The target is the beta-barrel domain-containing protein annotated as retrovirus-related Pol polyprotein from transposon TNT 1-94-like, from the Pentapetalae.

Target sequence: MIMPNSGNCGYAYYTSTNDGYRGVWLLDSGATDHMTFTAMDFTTTSLPRRTNIANANGVTSPVTGAGTMTSSPKLQLHNTLFVSSLSHKLLSVSQVTSDLNCIVLMYPTFCLLQDILTKEIIGCGTKRGGLYYMEDLSVG

Starting minibinder, of 77 residues: NDEDLKELLKLFEELYDALIEDDDDDDEEKIRRIVKIINKAIRIMKKSDDKNFQRLFRLFMEFLDDLASFIFIFTRQ

The two are predicted to dock like this:
């Protein structure tokens, strides 16, 4: 069996979350890539590695751009996809743990990003409505 | 040294107090305070060559892995 080309289609769980606050990153363990609904925040642009994003319901959305976003002075989110239909910015657990060499510590009311090497906490998020919303991802 | 130990004990006390609060602060502000306390404690324990601090550092890392159970006990209700 030949697996579908995973390079063309990305995935996310939370593409249409009905939360009134869109300015923060939503932690998404089902997201293959970081995603944003606005290209205005990119510090540099790049060619997207995906053409579409599918959600848990199978609904697809086009990817129309990609770039690097600076979440904090010490944290850049490379290869973030521009998907204009998103309700929130999505932080991919898979991408963030691989690129920053960190783990996610999940607690009942909040979560932490911990650098594997230094053990220092480099990010945190709060749980609201069953979802984890990440604060500024820099801890200095 | 004794000053580092005194500071570390104060940080652990502050961490305990922050973890058992259940009704007063903005969740974001509380968690940022918890993060600052954790990182300061880590920095003190990492810089020491003292075997007791190195052992405490390992115990603190194990505590962070199990913190979900700890927070659940103190913040449940």
């Amino acid at each position: 069996m030949i697996m579908p080309n995973s390079g063309n289609c990305g995935y996310a769980y939370y593409t249409s979350t009905n939360d009134g606050y869109r300015g923060v990153w939503l932690l998404d363990s089902g997201a293959t890539d970081h995603m944003t609904f606005t290209a205005m925040d990119f510090t540099t642009t790049s060619l997207p590695r995906r053409t579409n994003i599918a959600n848990a319901n199978g609904v697809t959305s086009p990817v129309t751009g990609a770039g690097t976003m600076t979440s904090s002075p010490k944290l850049q989110l490379h290869n973030t996809l521009f998907v204009s239909s998103l309700s929130h910015k999505l932080l991919s657990v898979s991408q963030v743990t691989s690129d920053l060499n960190c783990i996610v510590l999940m607690y009942p009311t909040f979560c932490l990003l911990q650098d594997i090497l230094t053990k220092e906490i480099i990010g945190c998020g709060t749980k609201r409505g069953g979802l984890y919303y990440m604060e500024d991802l820099s801890v200095g | 040294n004794d000053e580092d130990l005194k500071e570390l004990l104060k940080l652990f006390e502050e961490l305990y107090d922050a973890l058992i609060e259940d009704d007063d602060d903005d969740d974001e502000e509380k968690i940022r305070r918890i993060v600052k306390i954790i990182n300061k404690a880590i920095r003190i324990m990492k810089k020491s060559d003292d075997k007791n601090f190195q052992r405490l550092f390992r115990l603190f890392m194990e505590f962070l892995d199990d913190l979900a159970s700890f927070i659940f006990i103190f913040t449940r209700q």

The site combines strand residues, including Tyr107, Phe110, Cys124, Thr126 and Glu135, with a loop running through Thr118, Lys119, Glu120 and Ile121. The binder meets it with its second and third helices. Every residue numbered above 77 below is the target's, and the rest are the binder's. The structures are computed models, so every effect on binding is a prediction rather than a measurement. Each candidate is built on, and compared with, the best design so far, called the parent sequence.

The short version for glutamate in place of Asn39 with tryptophan in place of Ala68 is that binding is predicted to be far worse. In the parent sequence, Asn39 on the second helix rests against the target's Glu120 and Ile121 and hydrogen-bonds to the Ile121 backbone, while Ala68 on the third meets Tyr107. The candidate has no reliable placement. A new acid beside Glu120 and added bulk at Tyr107 are both plausible causes.

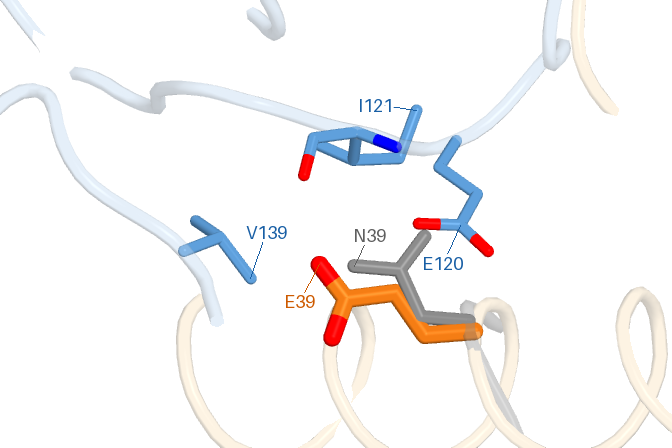
Glutamate in place of Asn39, laid onto the parent pose near Glu120, Ile121 and Val139, with the old side chain gray, the new one orange and target residues blue. Dashes in these pictures mark polar contacts in a single prediction; the text goes by what most predictions agree on, which may be fewer bonds.

With arginine in place of Ile38 and isoleucine in place of Leu64, predicted binding falls steeply. Ile38 grazes the target's Leu112 and Ile121, and the Leu64 backbone hydrogen-bonds to Tyr107. Again the model settles on no dependable arrangement. A charge may suit those nonpolar neighbors poorly, though the two swaps cannot be separated.

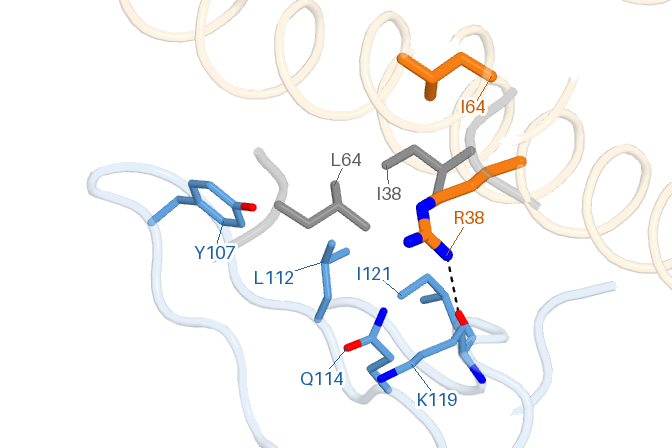
Arginine in place of Ile38 and isoleucine in place of Leu64, with Tyr107, Leu112, Gln114, Lys119 and Ile121.

A single swap is made to the binder, alanine in place of Val35, and the predicted outcome is a large improvement. Valine lies against Ile121, Cys124 and Val139, while alanine keeps Ile121 and Val139 but releases Cys124. The smaller side chain may let the second helix sit more comfortably, and alanine also favors helical structure. This candidate becomes the parent sequence.

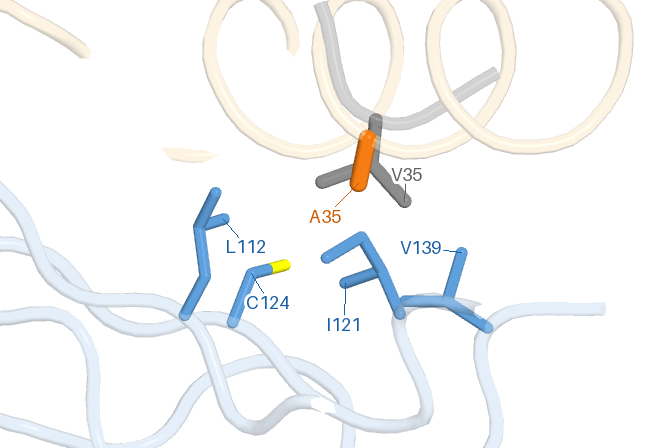
Alanine in place of Val35, with Leu112, Ile121, Cys124 and Val139.

Aspartate in place of Glu28 looks essentially neutral in the prediction. The shorter acid gains a salt bridge to the target's Arg128 but remains against the like-charged Glu135. Elsewhere Ile34 gains Phe110 and Ile31 loses Thr126, so gains and losses may cancel. The swap is not kept.

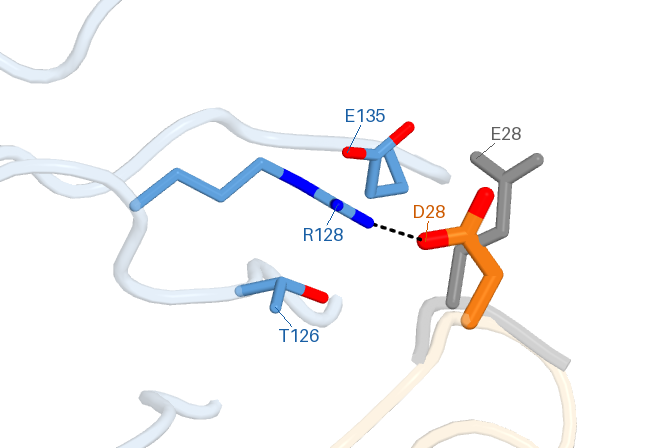
Aspartate in place of Glu28, with Thr126, Arg128 and Glu135.

Lysine in place of Glu28, together with asparagine in place of Ile38, seems to hurt modeled binding badly. No trustworthy pose emerges. Lysine might complement Glu135 but would also lie near Arg128, and asparagine replaces a nonpolar contact with Ile121 by a polar group. Either could be responsible.

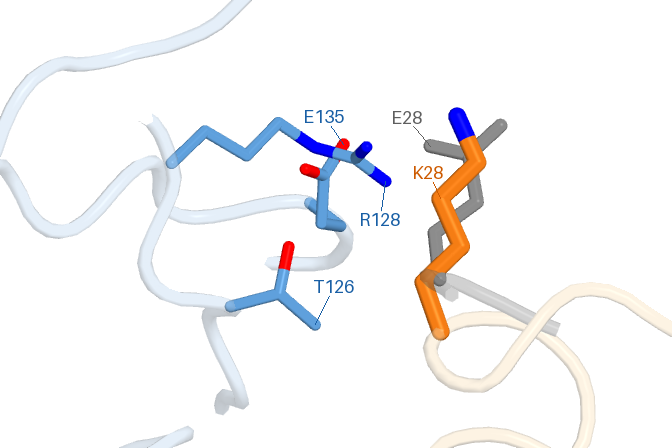
Lysine in place of Glu28, with Thr126, Arg128 and Glu135.

Alanine in place of Asp24 with threonine in place of Ile42 is predicted to destabilize the complex greatly. Position 24, in a binder loop, has no lasting contact with the target in either form. Ile42 spans Lys119 and Glu120, whereas threonine reaches only Lys119, and Ile31 also loses Thr126. These modest changes do not readily explain so large a decline.

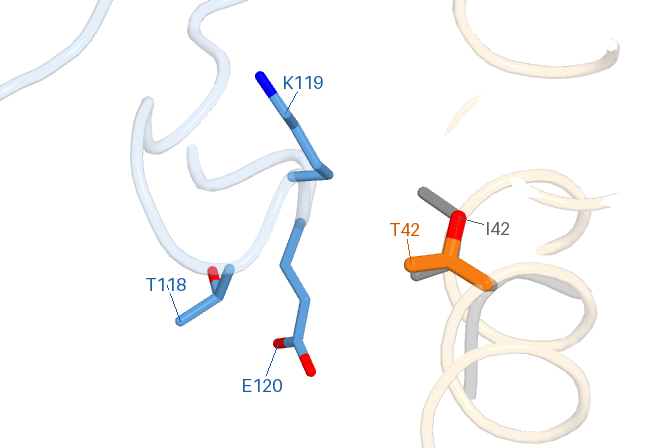
Threonine in place of Ile42, with Thr118, Lys119 and Glu120.

For serine in place of Asp26, again with threonine in place of Ile42, the likely result is no change in predicted binding. The loop residue gives up a faint touch on Thr126, and threonine again misses Glu120. Arg32, Lys46 and Phe53 gain contacts, while Met61, Leu64 and Leu67 lose theirs. Threonine is evidently tolerable in some settings, so it cannot alone account for the previous result. The parent sequence stands.

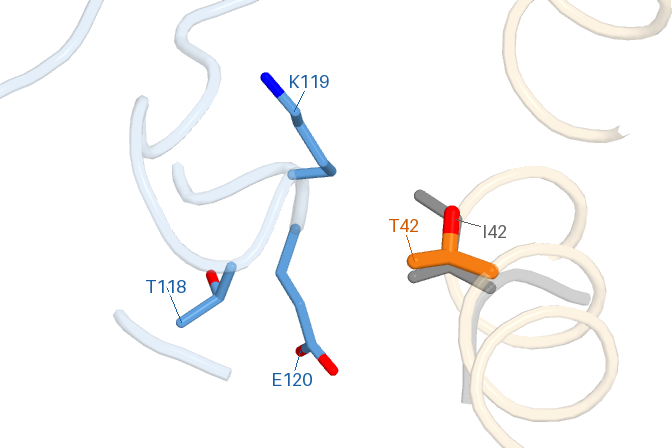
Threonine in place of Ile42 in the candidate carrying Ser26, with Thr118, Lys119 and Glu120.

With proline in place of Leu67, computed binding goes down. Both residues lie against Tyr107, so a lost contact is not the explanation. Proline lacks the backbone hydrogen donor that a helix needs, and it probably distorts the third helix.

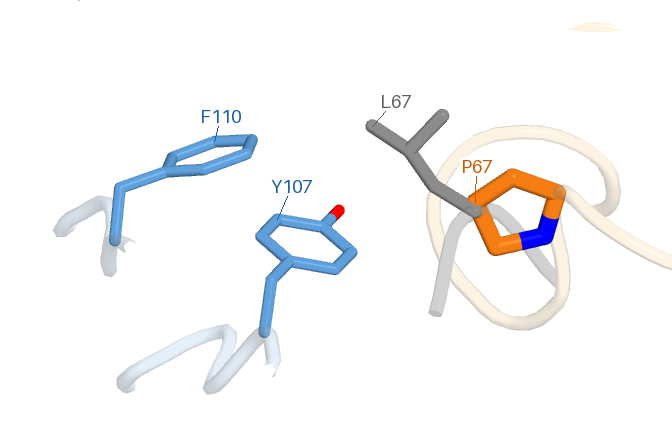
Proline in place of Leu67, with Tyr107 and Phe110.

Three swaps are made together: proline in place of Asp27, valine in place of Ile31 and arginine in place of Lys46. The predicted outcome is an improvement. Position 27 still just brushes Thr126, and it lies at the start of the second helix, where proline is generally well tolerated. Valine retains Phe110, Cys124 and Thr126. Arginine keeps the hydrogen bond to the Thr118 backbone and also leans against that residue. None can be credited separately, and all three enter the parent sequence.

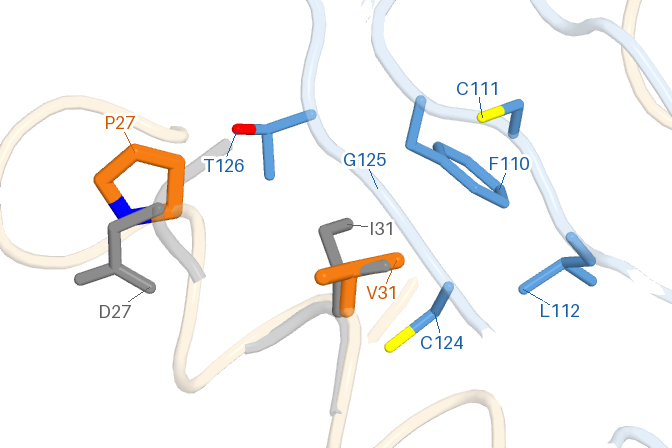
Valine in place of Ile31 and proline in place of Asp27, with Phe110, Cys124, Thr126 and their neighbors.

The candidate with methionine in place of Ile38, phenylalanine in place of Arg43 and lysine in place of Leu64 looks like a long step backward in the prediction. Methionine adds Leu112 to the Ile121 contact, and lysine reaches Leu105 while keeping the backbone bond to Tyr107. Phenylalanine, however, forfeits the salt bridge to Glu120, Ile42 also leaves Glu120, and the binder shifts. Losing that charge pair is a plausible contributor.

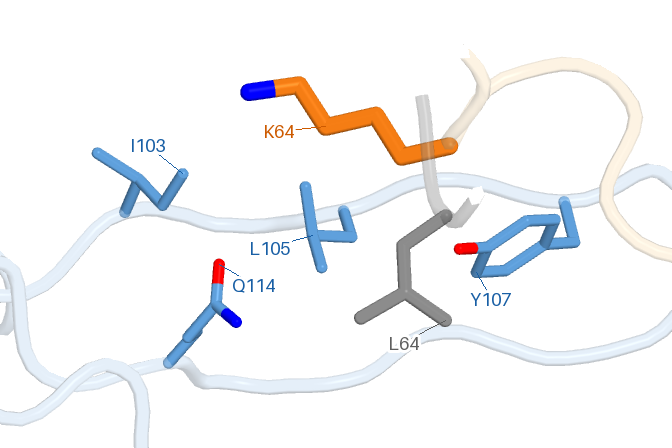
Lysine in place of Leu64, with Ile103, Leu105, Tyr107 and Gln114.

Leucine in place of Ile37 seems neutral for modeled binding. Neither residue engages the target consistently, so little effect is expected from so conservative an exchange. The parent sequence is unchanged.

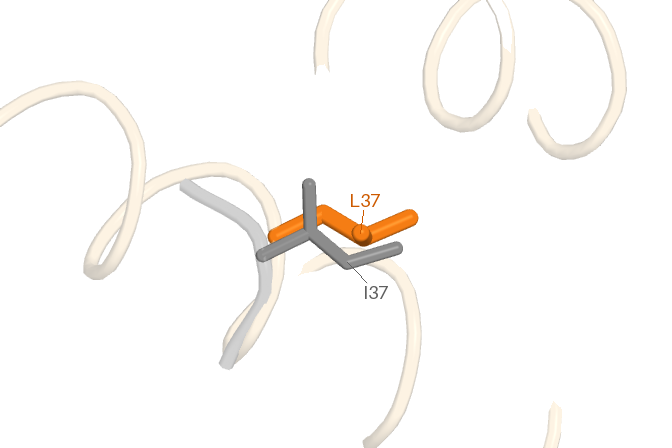
Leucine in place of Ile37, with no target residue near enough to be drawn.

Asparagine in place of Pro27, isoleucine in place of Val31 and valine in place of Leu64 are together predicted to destabilize the complex severely. Position 27 still grazes Thr126, but Ile31 holds only Phe110 and Cys124. Val64 keeps its backbone bond to Tyr107, although the binder moves and Leu67 leaves that ring. Valine, branched close to the backbone, may suit the helix less well than leucine, but its effect is not isolated.

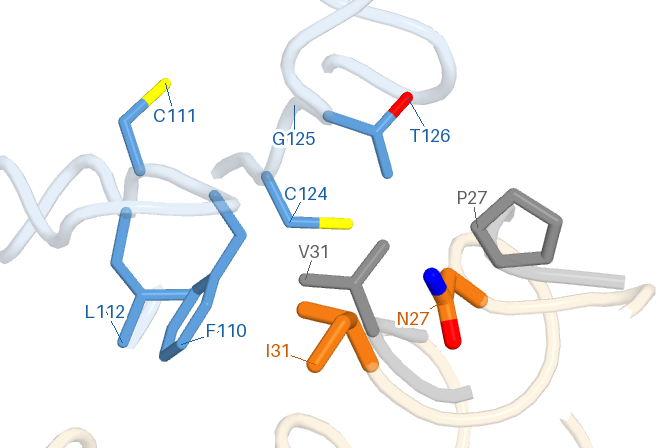
Isoleucine in place of Val31 and asparagine in place of Pro27, with Phe110, Cys124, Thr126 and their neighbors.

For asparagine in place of Arg46 with threonine in place of Leu64, the forecast is much worse binding. Asparagine preserves the hydrogen bond to the Thr118 backbone but no longer rests against that residue. Thr64 loses the backbone bond to Tyr107 and only skims it, and Met61 leaves Lys119 as the pose changes. Every replacement of Leu64 so far accompanies a large decline, which suggests that leucine matters, although other swaps are always present.

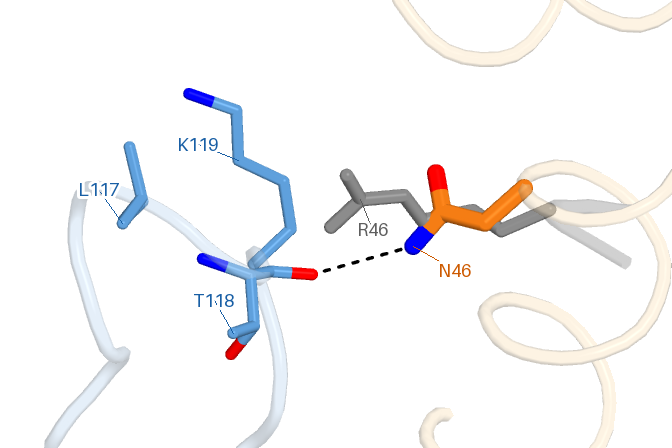
Asparagine in place of Arg46, with Leu117, Thr118 and Lys119.

With glutamate in place of Leu5 and leucine in place of Met61, predicted binding drops sharply. Position 5, on the first helix, stays clear of the target. Methionine lies along Lys119, a contact that leucine does not make. The binder repositions, bringing Phe53 to Lys119 and taking Leu67 off Tyr107. These changes do not establish which swap is costly.

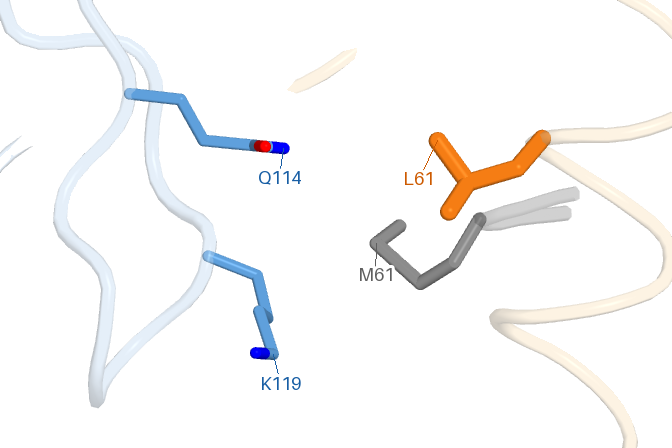
Leucine in place of Met61, with Gln114 and Lys119.

The binder next receives valine in place of Ile42 and glutamine in place of Phe57, and the computed outcome is essentially no change. Valine keeps Lys119 but loses Glu120. Glutamine only brushes Thr118 and Lys119, where phenylalanine lay firmly against the lysine. A new contact between Phe74 and the target's Ser94 may compensate. Neither swap is carried forward.

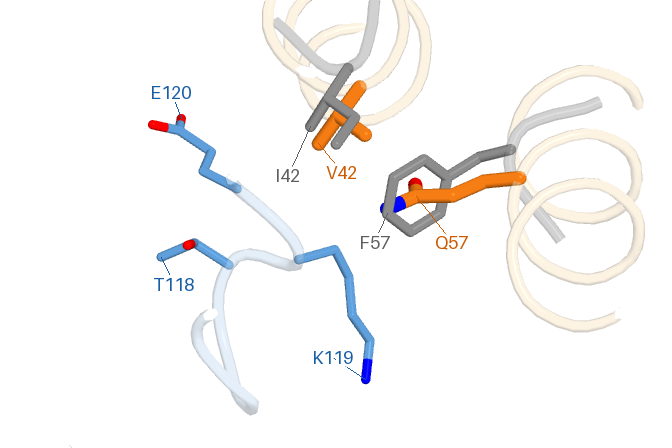
Valine in place of Ile42 and glutamine in place of Phe57, with Thr118, Lys119 and Glu120.

Tryptophan in place of Ala68, now on its own, looks like a step backward for predicted binding. Alanine lightly touches Tyr107, whereas tryptophan lies against Pro108 and Thr109 and the binder is displaced. The large ring probably finds these contacts at the expense of the overall fit.

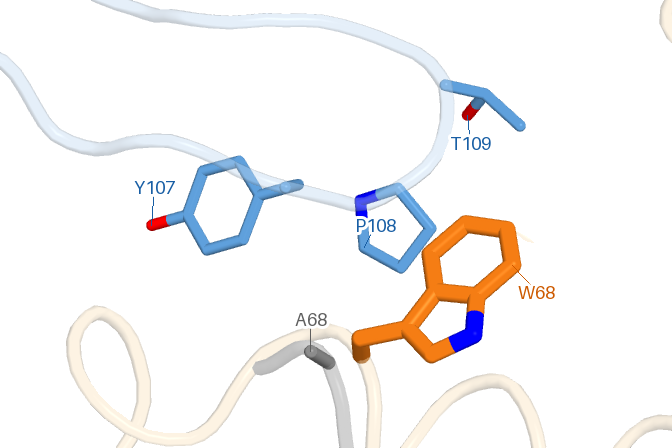
Tryptophan in place of Ala68, with Tyr107, Pro108 and Thr109.

Histidine in place of Glu28, leucine in place of Val31 and methionine in place of Ala68 seem to hurt modeled binding. Histidine trades the Arg128 salt bridge that Glu28 makes in this parent sequence for hydrogen bonds to Thr126 and Glu135, and leucine loses Thr126. Methionine reaches Tyr107, Phe110 and Leu112, and Ile71 and Phe72 also gain contacts. Yet the binder moves, Arg46 loses its bond to Thr118 and Leu67 leaves Tyr107. The new packing apparently does not repay the disturbance.

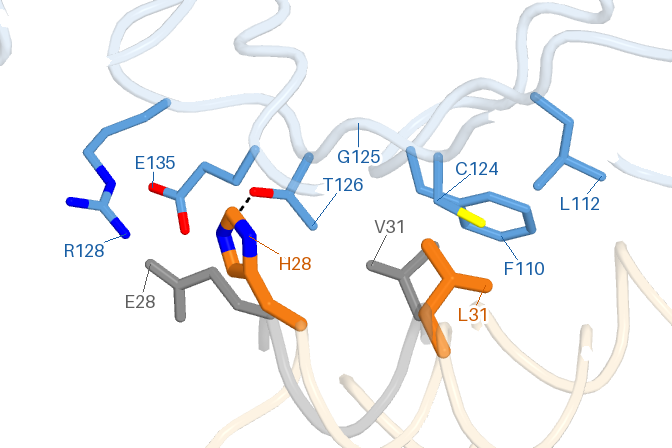
Leucine in place of Val31 and histidine in place of Glu28, with Phe110, Cys124, Thr126, Arg128 and Glu135 among the residues drawn.

Glutamate in place of Leu5 with glycine in place of Glu28 is predicted to stabilize the complex. Position 5 again stays away from the target. Glycine gives up the Arg128 salt bridge but removes an acid from beside Glu135. In the shifted pose, Val31 meets Glu135 and Arg32 forms a salt bridge with it, while Phe53 replaces Met61 at Lys119 and Leu67 leaves Tyr107. Relief of charge repulsion is a reasonable inference, though glycine is not tested alone. Both swaps are kept.

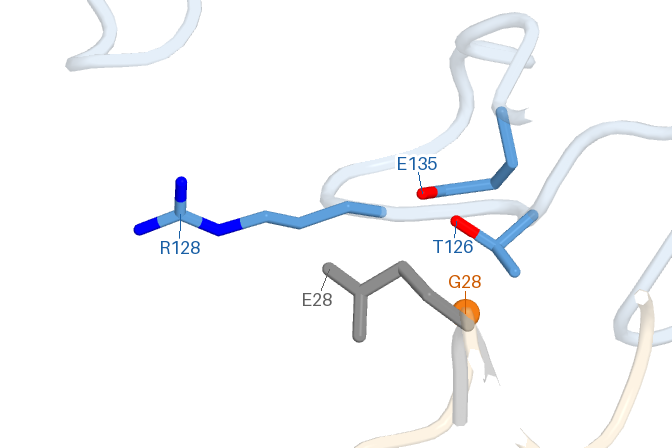
Glycine in place of Glu28, with Thr126, Arg128 and Glu135.

This candidate is the best overall, with a confidently modeled interface and far better predicted binding than the start. Its accumulated swaps give it Glu5, Pro27, Gly28, Val31, Ala35 and Arg46.

Final sequence: NDEDEKELLKLFEELYDALIEDDDDDPGEKVRRIAKIINKAIRIMRKSDDKNFQRLFRLFMEFLDDLASFIFIFTRQ

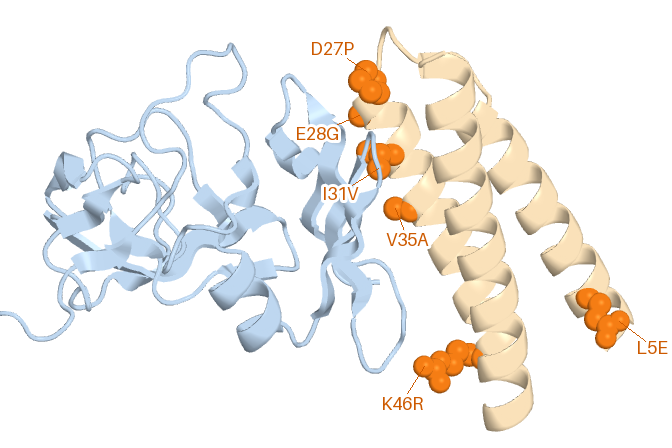
The final complex, with the target pale blue, the binder pale orange and side chains that differ from the start shown as orange spheres.

Against this target, the predictions favor a second helix with compact nonpolar side chains: valine at 31 against Phe110, Cys124 and Thr126, and alanine at 35 against Ile121 and Cys124, the only gain traced to a single swap. Along the target's loop they favor nonpolar Ile38 at Ile121, Asn39 bonded to the Ile121 backbone, Arg43 paired with Glu120 and Arg46 bonded to the backbone of Leu117 and Thr118. Near Glu135, they favor Arg32 with glycine at 28. Ile42, Phe53 and Phe57 cover Lys119, although 42 and 57 can tolerate smaller residues.

On the third helix, the models prefer leucine at 64 and a small residue at 68 beside Tyr107, supported by a hydrogen bond from Asp65 and by Phe72 against Pro108 and Thr109. Proline at 67 and tryptophan at 68 are each disfavored on their own. On the weaker evidence of combined swaps, the predictions also argue against polar or charged residues at 38, an acid at 39, loss of the positive charge at 43 and replacement of Leu64.